Client: One arginine looks like the centre of this site: a long, positively charged side chain on a helix of 50S ribosomal protein L7ae from Bacillota, with a nanobody folded around it. Before we discuss mutations, what are the two chains?

Consultant: These are the sequences, and residues are numbered straight along each chain as shown, not by an antibody scheme.

Target, ribosomal protein L7ae: MNLDLLKRSNKSVGTKQAIKAVQKGLAVQVLIAEDAESHIVTPLYELCAEKNVEVIKVDSMAALGKACGIDVGTASVAILK
Starting nanobody, the first template: QVQLQESGGGLVQAGGSLRLSCAASRSNFIILSMNWYRQPPGMQRELVATITSSGGTDYADSVKGRFTISRDRARNTVYLQMNSLKPEDTGVYYCNALLYSKNPNRQPDYWGQGTQVTVSS

Here is the predicted structure of the unmutated complex.
Amino acid sequence: MNLDLLKRSNKSVGTKQAIKAVQKGLAVQVLIAEDAESHIVTPLYELCAEKNVEVIKVDSMAALGKACGIDVGTASVAILK
Amino acid sequence: QVQLQESGGGLVQAGGSLRLSCAASRSNFIILSMNWYRQPPGMQRELVATITSSGGTDYADSVKGRFTISRDRARNTVYLQMNSLKPEDTGVYYCNALLYSKNPNRQPDYWGQGTQVTVSS
């Protein structure tokens, strides 16, 4: 996945916010950091599978946060339609 | 699929203004954003402005405060209003549509042919 897509897309940052976006049918894709704690992100993985939303793994929380233009790492981001 | 056609380029003196237009064909796909890129002479193509599906906008630092991206949904057209133009704004300006596809082999970017903007000093 090309992180440039994040730069040009509407998005929800954070696992809780991504869960909400997927629940509402607003998410077309979800990115999840490989170094995030499993129990934090497992509910999001399960929800995306249930709702047939594509999940893309990203190397780290730091990389994902930087791609979103924030100073902190983030475990998850939802790309919004 | 989407077809994009730019217009509005030309020669303008520094300090002047131009408005670029990008007419988009209808599409059955989700368009995540419409974008303007530019390619200065001898340089790589660079992102200038973005307007997302929700209407959010973002700009390259070099054009903030001078350029405005906007959209007319009824005409399926995106605009780039370029004010206070500088010689360094010279280049070919490309309209771009970022489409969502679940197919990993389908490229997400669709491009117009480009329109030349030349800013003389």
């Amino acid at each position: 996945m090309n992180l440039d897509l994040l730069k040009r897309s509407n998005k929800s940052v954070g696992t809780k916010q991504a869960i909400k976006a997927v629940q509402k049918g607003l998410a077309v894709q979800v990115l999840i950091a490989e170094d995030a704690e499993s129990h934090i992100v497992t509910p999001l993985y399960e929800l995306c599978a249930e709702k047939n939303v594509e999940v893309i793994k990203v190397d780290s929380m730091a990389a994902l946060g930087k791609a979103c233009g924030i100073d902190v790492g983030t475990a998850s981001v939802a790309i919004l339609k | 699929q989407v077809q994009l056609q730019e217009s509005g380029g030309g020669l303008v003196q520094a300090g002047g203004s131009l408005r670029l237009s990008c007419a988009a064909s209808r599409s059955n796909f989700i368009i995540l954003s419409m974008n303007w890129y530019r390619q200065p002479p001898g340089m790589q193509r660079e992102l200038v402005a973005t307007i997302t599906s929700s209407g959010g906008t973002d700009y390259a630092d070099s054009v903030k405060g001078r350029f405005t991206i906007s959209r007319d949904r009824a005409r399926n057209t995106v605009y780039l209003q370029m004010n206070s133009l500088k010689p360094e704004d010279t280049g070919v300006y490309y309209c771009n549509a970022l489409l969502y596809s679940k197919n990993p082999n389908r490229q997400p970017d669709y491009w117009g042919q480009g329109t030349q903007v030349t800013v003389s000093s």

The arginine is the target's Arg8. In the template, Asp109 in CDR3 forms a salt bridge with it, the side chains of Tyr37 and Asn96 hydrogen-bond to it, and Leu98 lies against it. Around it, the target offers greasy surface at Leu5, Val28 and Ile79, polar groups at Asn10 and Asn52, and two charges, Glu54 and Lys81. All of this is calculated: the structures are models, and each outcome is a forecast of how binding shifts, not a laboratory result.

Client: The first step combines N35S in CDR1 with L98K in CDR3. Gain, loss or no change?

Consultant: A large predicted loss, so the template stays as it was. In the template, Asn35 rests against the target's Arg8, and Leu98 covers both Leu5 and Arg8. With both mutations in place, the model doesn't settle on a dependable pose, so no new contacts can be read. A likely contributor is the new lysine, which brings positive charge towards an arginine. The two changes came together, though, so the blame can't be divided.

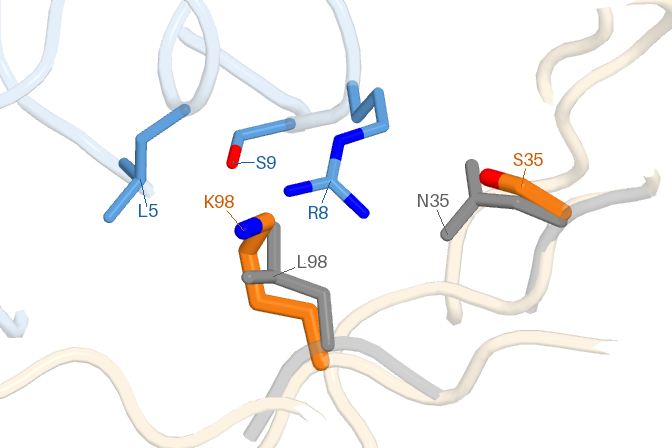
Nanobody mutations N35S and L98K near the target's Leu5, Arg8 and Ser9, laid onto the earlier pose, with old side chains in gray, new ones in orange and target residues in blue. These views use one predicted model apiece and draw its polar contacts as dashes; only those that persist from model to model count as bonds in the text.

Client: Next is T50S, alone, in CDR2. Does it compromise recognition of the target?

Consultant: Yes, recognition is predicted to be badly compromised, and the template is unchanged. Thr50 sits against the target's Arg8. Serine keeps the hydroxyl and loses only a methyl group, yet the model no longer gives a pose that can be trusted. Perhaps that methyl helps fill the space beside the arginine. It is a small change for so large a drop, and the contacts don't fully account for it.

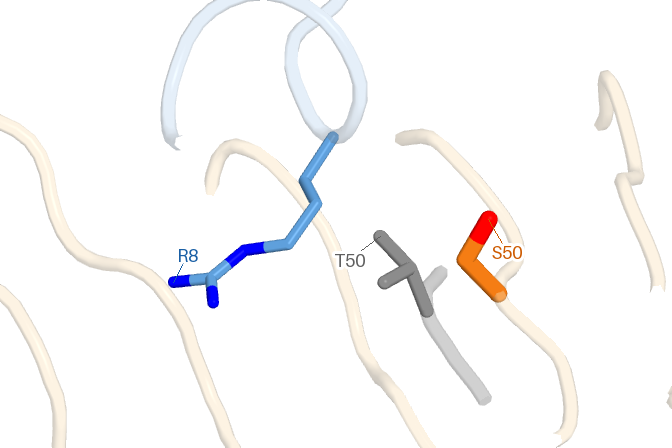
T50S in CDR2 of the nanobody, beside the target's Arg8.

Client: Staying in CDR2, S53N is tried by itself. Would you keep the variant or drop it?

Consultant: Drop it; predicted binding suffers, though less severely than in the two steps before. Ser53 only grazes the target's Asn10, Leu80 and Lys81. Asn53 gains a fuller contact with Lys81, but CDR3 loses two hydrogen bonds elsewhere: Tyr100 to Glu54, and the Lys102 side chain to the backbone of Asn52. The bulkier asparagine may shift how the nanobody sits, trading good contacts for a modest one. The template carries on without it.

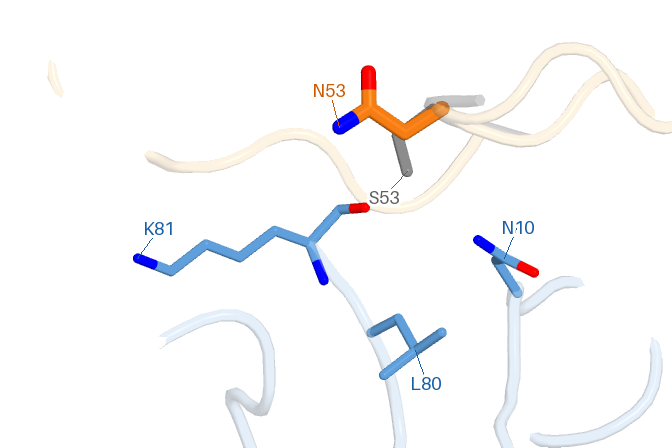
S53N in CDR2 of the nanobody, with the target's Asn10, Leu80 and Lys81.

Client: The next step pairs two CDR1 mutations, I30L and N35S. Gain, loss or no change?

Consultant: Loss, and the predicted drop is large. In the template, Ile30 lies along the target's Lys81 and Asn35 against Arg8. The double mutant gives no pose reliable enough to show what replaces those contacts. N35S also shortens a polar side chain next to Arg8, which may cost some contact. It has now appeared in two failed pairs, but never alone, so its own effect remains open. The template is still the starting design.

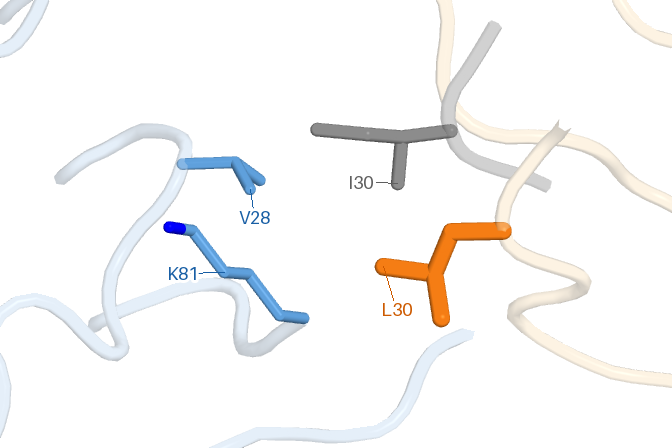
I30L in CDR1 of the nanobody, near the target's Val28 and Lys81.

Client: Now S54G, a single mutation in CDR2. Does it compromise recognition of the target?

Consultant: No, recognition is predicted to improve, and S54G joins the template. The gain comes despite a visible cost: Ser54 hydrogen-bonds to the target's Asn10, while Gly54 merely brushes it. In exchange, the neighbouring Ser53 now uses its side chain to hydrogen-bond to the backbone of Leu80. A plausible reading is that glycine, having no side chain, gives the loop room to bring Ser53 into place.

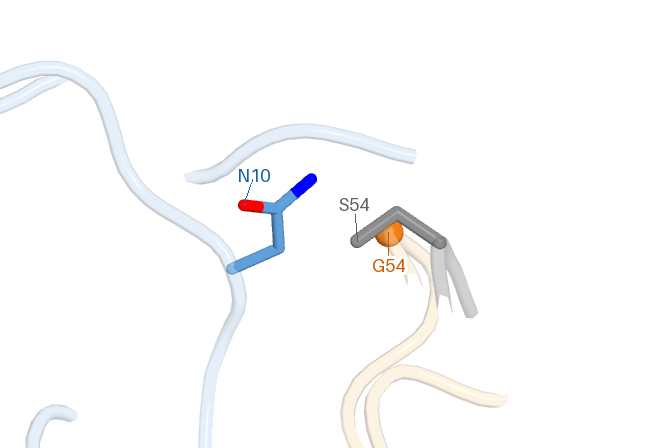
S54G in CDR2 of the nanobody, beside the target's Asn10.

Client: With Gly54 in the template, the next step joins I30V in CDR1 to D109E in CDR3. Keep the variant or drop it?

Consultant: Drop it; binding is predicted to be weaker. What makes this one instructive is that the listed contacts survive. Val30 still lies against the target's Lys81, as Ile30 did, and Glu109 still forms the salt bridge with Arg8 that Asp109 made. Both mutations are conservative, one shortening a greasy side chain and the other lengthening an acidic one. The contacts don't explain the decline, and the pair doesn't show which change matters. The template keeps Ile30 and Asp109.

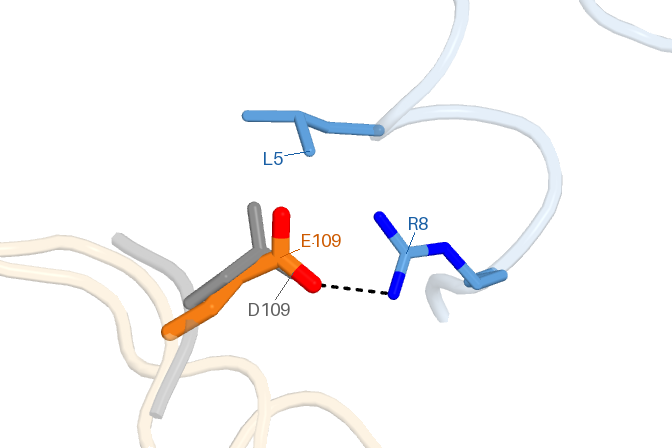
D109E in CDR3 of the nanobody, near the target's Leu5 and Arg8.

Client: Then two neighbours in CDR1 change together, L32Y and S33T. Gain, loss or no change?

Consultant: A large loss, by prediction. Leu32 covers the target's Ile79 in the template, while Ser33 touches Arg8 and hydrogen-bonds through its side chain to that residue's backbone. The double mutant has no trustworthy pose. Both replacements are larger than the originals, so crowding is a reasonable suspicion, but the model can't say which one causes it. Leu32 and Ser33 remain in the template.

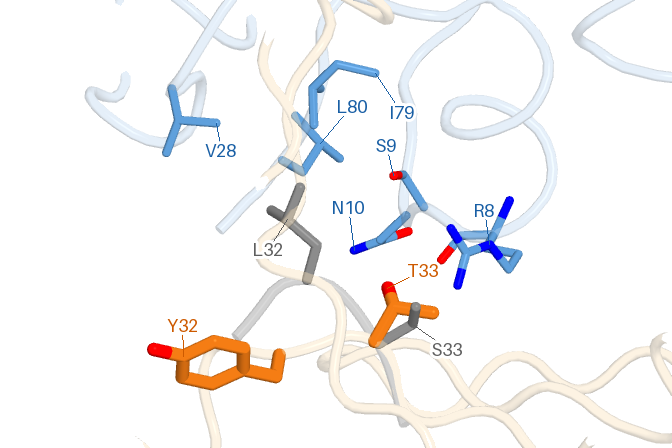
L32Y and S33T in CDR1 of the nanobody, laid onto the earlier pose, among the target's Arg8, Ser9, Asn10, Val28, Ile79 and Leu80.

Client: T52S in CDR2 is next, combined with D109Y in CDR3. Does the pair compromise recognition?

Consultant: Yes, recognition is predicted to be severely compromised. Thr52 rests on the target's Ser9 and Asn10, and Asp109 holds its salt bridge to Arg8. No dependable interface emerges for the double mutant. Tyrosine carries no negative charge to pair with the arginine, which probably hurts, but T52S could contribute too. The template stays put.

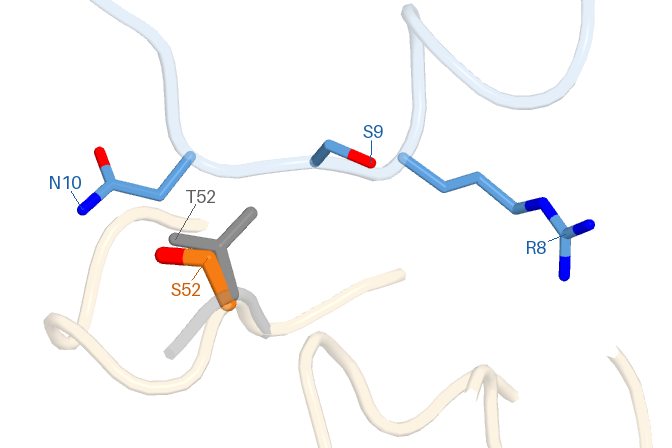
T52S in CDR2 of the nanobody, laid onto the earlier pose, beside the target's Arg8, Ser9 and Asn10.

Client: The following step takes S53G in CDR2 with P108N in CDR3. Would you keep the variant or drop it?

Consultant: Drop it; predicted binding falls sharply. In this template, the Ser53 side chain hydrogen-bonds to the backbone of the target's Leu80, and Pro108 covers Leu5. Glycine has no side chain to make that bond, and asparagine puts a polar group near a greasy leucine. Either could matter, but the pair doesn't separate them, and the variant's pose is too uncertain to help. The template keeps Ser53 and Pro108.

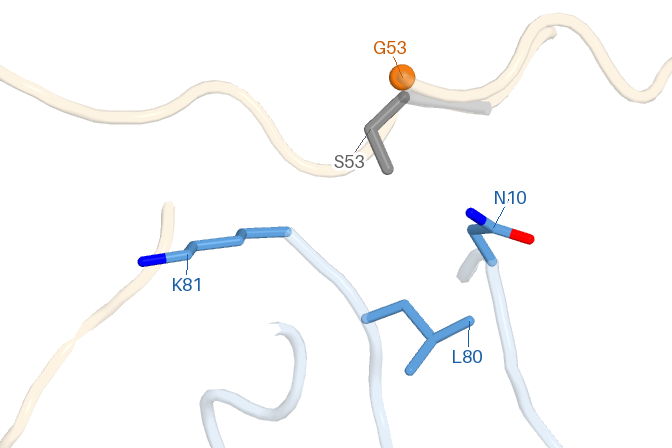
S53G in CDR2 of the nanobody, laid onto the earlier pose, near the target's Asn10, Leu80 and Lys81.

Client: T52F, on its own, puts a large aromatic ring in CDR2. Gain, loss or no change?

Consultant: Loss, again a large one in the prediction. Thr52 is a compact residue touching the target's Ser9 and Asn10. With Phe52, the modelled complex has no settled arrangement. Phenylalanine is much bulkier and lacks threonine's hydroxyl, so it probably suits this small, polar patch poorly. Since nothing else changes, the loss belongs to this mutation. Thr52 stays in the template.

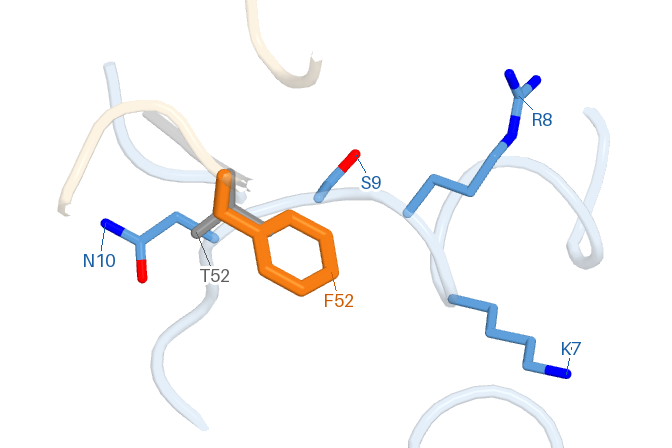
T52F in CDR2 of the nanobody, laid onto the earlier pose, with the target's Lys7, Arg8, Ser9 and Asn10.

Client: Back to position 53, this time with S53R alone. Does it compromise recognition of the target?

Consultant: Yes, and the predicted damage is large. The hydrogen bond from Ser53 to the backbone of the target's Leu80 disappears, and Arg53 just skims Lys81. Other contacts move as well: Leu32 leaves Ile79 for Lys81, Ile30 loses Lys81, and Ser33 loses its packing against Arg8, while Tyr37 gains some there. A long, positive side chain beside a lysine is likely to be unwelcome. The template is unchanged.

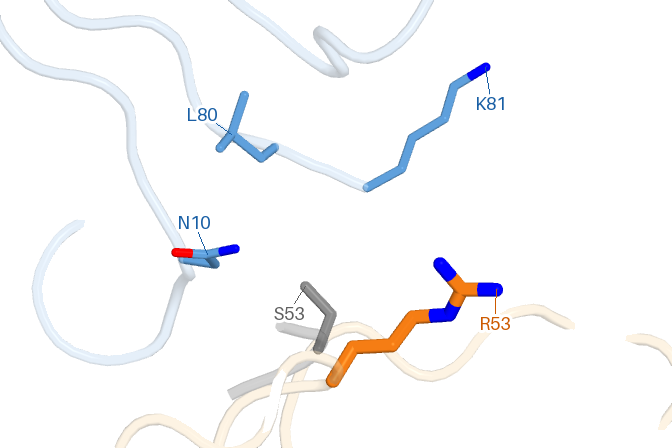
S53R in CDR2 of the nanobody, near the target's Asn10, Leu80 and Lys81.

Client: Two neighbours late in CDR3 come next, Q107G and P108L. Keep the variant or drop it?

Consultant: Keep it; binding is predicted to improve, and both mutations enter the template. The direct contacts don't advertise it. Gln107 has no steady contact and Gly107 only grazes the target's Leu5, while Leu108 gives up the hold Pro108 had on Leu5. Elsewhere, Leu47 now meets Lys7 and Asn105 meets Glu54, though Tyr100 loses a hydrogen bond to the backbone of Val28. Perhaps losing the rigid proline lets CDR3 settle differently. The credit belongs to the pair.

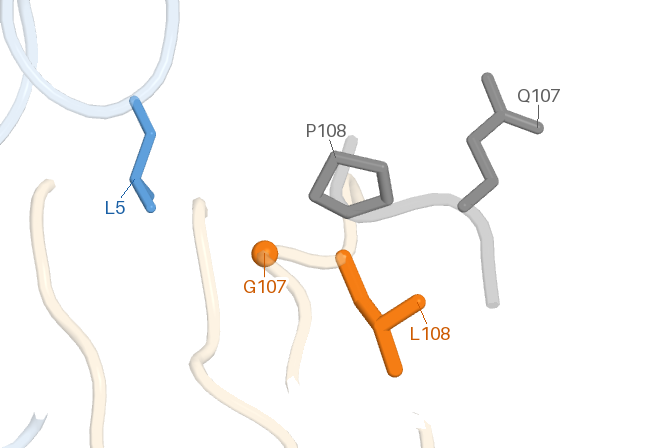
Q107G and P108L in CDR3 of the nanobody, beside the target's Leu5.

Client: On that updated template, I30D in CDR1 is combined with T52M in CDR2. Gain, loss or no change?

Consultant: Loss, with a steep predicted drop. Ile30 rests on the target's Lys81, and Thr52 on Ser9 and Asn10. An aspartate might look attractive beside a lysine, but the double mutant yields no reliable pose, so no such pairing can be claimed. Asp30 gives up greasy surface and Met52 is longer than threonine; either may be at fault. The template moves on unaltered.

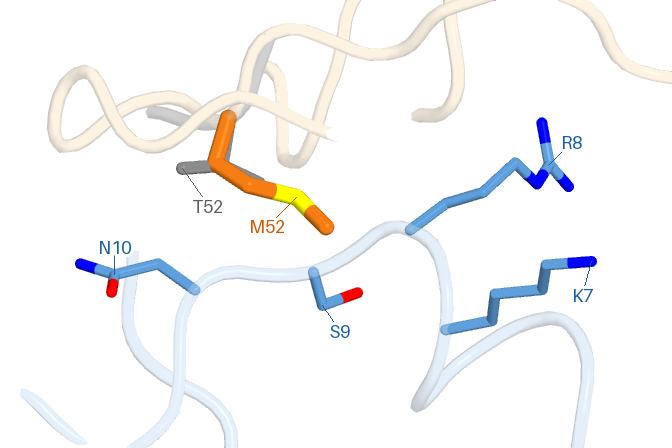
T52M in CDR2 of the nanobody, laid onto the earlier pose, with the target's Lys7, Arg8, Ser9 and Asn10.

Client: S33A in CDR1 and P104L in CDR3 are introduced together. Do they compromise recognition?

Consultant: No, recognition is predicted to improve, and both are carried forward. Ala33 can't make the side-chain hydrogen bond that Ser33 made to the backbone of the target's Arg8, and only grazes that residue. Asn35, Tyr37 and Leu47 also lose contacts, with Arg8 or Lys7. In return, Ile30 reaches Val28 and Tyr100 covers Leu5. Position 104 has no steady contact before or after. The interface may be trading polar contacts for greasy ones, but the pair can't be split.

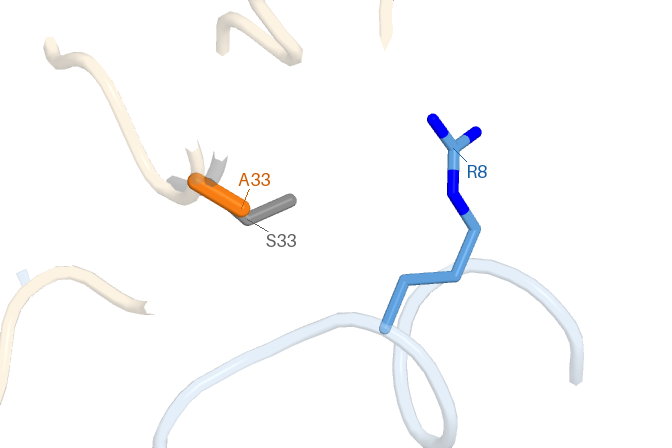
S33A in CDR1 of the nanobody, beside the target's Arg8.

Client: K102H, a single mutation in CDR3, follows. Would you keep the variant or drop it?

Consultant: Drop it; binding is predicted to suffer heavily. The Lys102 side chain hydrogen-bonds to the backbone of the target's Asn52, and with histidine the model finds no stable answer. Histidine is shorter and usually carries less positive charge, so it may not replace what the lysine does here. This is a lone mutation, so the loss is its own. Lys102 remains in the template.

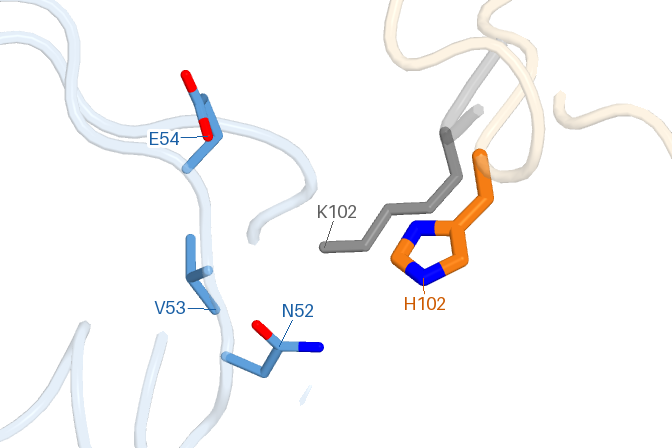
K102H in CDR3 of the nanobody, laid onto the earlier pose, near the target's Asn52, Val53 and Glu54.

Client: The next pair is A33P in CDR1 and Y100L in CDR3. Gain, loss or no change?

Consultant: A large predicted loss. Tyr100 covers the target's Leu5 and Val28 and hydrogen-bonds to Gln29, whereas Ala33 only skims Arg8. The variant has no pose worth interpreting. Leucine could still offer greasy surface but has no hydroxyl for the hydrogen bond, a probable cost. Proline might also disturb CDR1, so the blame stays shared. The template keeps Ala33 and Tyr100.

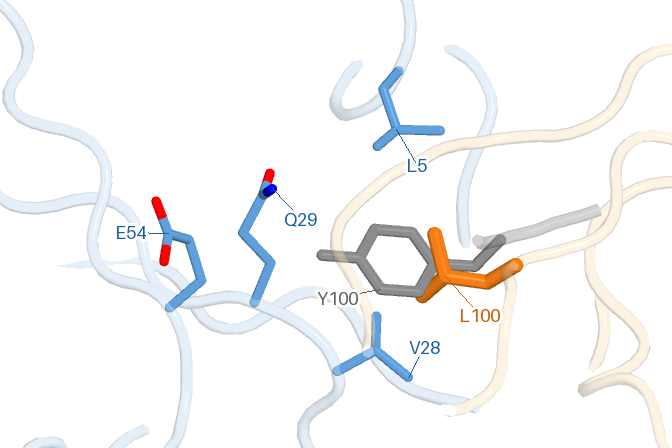
Y100L in CDR3 of the nanobody, laid onto the earlier pose, among the target's Leu5, Val28, Gln29 and Glu54.

Client: S53T and G54A, side by side in CDR2, are tried next. Does this compromise recognition of the target?

Consultant: Yes, recognition is predicted to be strongly compromised. Ser53 bonds to the backbone of the target's Leu80, and Gly54 lightly touches Asn10. Threonine keeps a hydroxyl, so the chemistry for that bond isn't lost outright, yet the modelled pose is unreliable. Each mutation adds a methyl group, and this tight stretch may not have room. Which one does the harm is unclear, and the template stands.

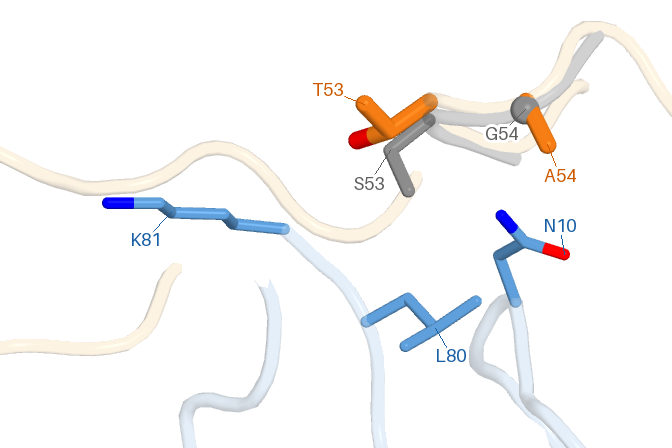
S53T and G54A in CDR2 of the nanobody, laid onto the earlier pose, near the target's Asn10, Leu80 and Lys81.

Client: L32I in CDR1 is paired with D109H in CDR3. Keep the variant or drop it?

Consultant: Drop it; a large fall in binding is predicted. Leu32 now covers both Leu5 and Ile79 of the target, and Asp109 forms the salt bridge with Arg8. The double mutant has no dependable pose. Histidine can't supply aspartate's negative charge, which is the likelier problem, but the reshaped greasy side chain at position 32 can't be cleared. Both original residues stay in the template.

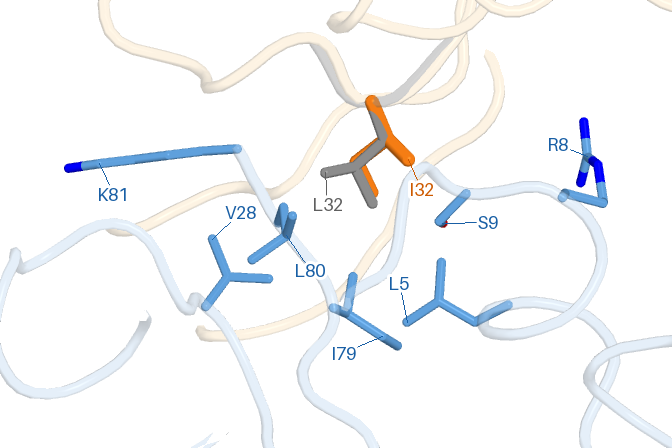
L32I in CDR1 of the nanobody, laid onto the earlier pose, among the target's Leu5, Arg8, Ser9, Val28, Ile79, Leu80 and Lys81.

Client: And L32V in CDR1 with S53T in CDR2: gain, loss or no change?

Consultant: Loss, and a large one by prediction. Leu32 sits on the target's Leu5 and Ile79, and Ser53 bonds to the backbone of Leu80. No firm pose replaces that arrangement. Valine is smaller than leucine and may cover less of the greasy patch, but S53T is present too, so neither is singled out. The template is unchanged.

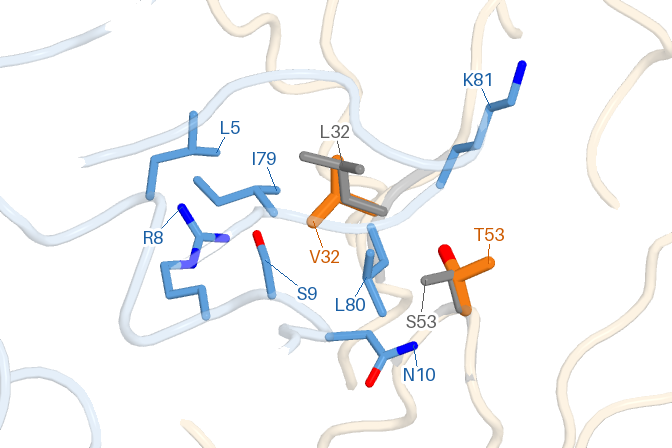
L32V in CDR1 and S53T in CDR2 of the nanobody, laid onto the earlier pose, among the target's Leu5, Arg8, Ser9, Asn10, Ile79, Leu80 and Lys81.

Client: Where does that leave the template?

Consultant: It is the best design of the series, carrying S33A, S54G, P104L, Q107G and P108L. Its predicted improvement over the starting nanobody is large, and the model is confident of its interface.

Final nanobody: QVQLQESGGGLVQAGGSLRLSCAASRSNFIILAMNWYRQPPGMQRELVATITSGGGTDYADSVKGRFTISRDRARNTVYLQMNSLKPEDTGVYYCNALLYSKNLNRGLDYWGQGTQVTVSS

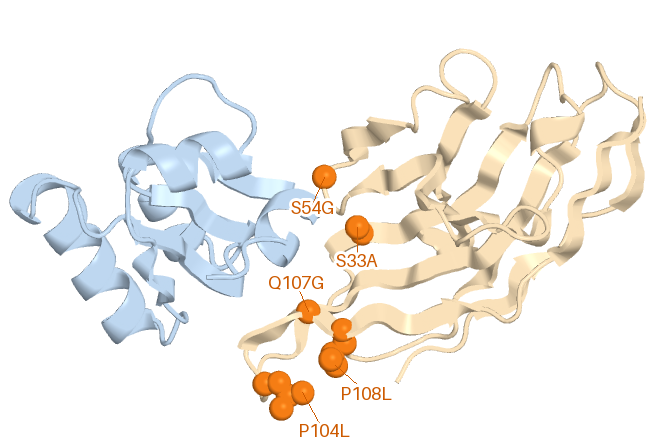
The whole final complex, with the target in pale blue, the nanobody in pale orange and the side chains that differ from the start as orange spheres.

Client: So what does this target want from a binder?

Consultant: The predictions favor an acid facing the target's Arg8. Asp109 fills that role, and tyrosine, histidine and even glutamate appear only in losing pairs. Beside it, they favor greasy cover: Leu98 over Leu5 and Arg8, Leu32 over Leu5 and Ile79, and Ile30 along Val28 and Lys81. Every replacement tried at those three positions sits in a losing pair, so the case for each is suggestive, not isolated. Tyr100 adds an aromatic ring over Leu5 and Val28 and a hydrogen bond to Gln29.

CDR2 calls for small, exact residues. Thr50 and Thr52 have the firmest support, since T50S and T52F each fail alone. At position 53, serine beats asparagine and arginine in single tests, and its bond to the backbone of Leu80 appears once Gly54 is present. Glycine at 54 is the one gain that belongs to a single mutation. In CDR3, Lys102 earns its place at the backbone of Asn52, because histidine fails there alone.

The changes at 33, 104, 107 and 108 are favored only as the pairs in which they arrived. What the predictions advise against is extra positive charge near Arg8 or Lys81, bulk in CDR2, and the assumption that a conservative swap is safe. They also warn against judging a mutation by its own contacts alone: S54G gives up a hydrogen bond and is still predicted to help.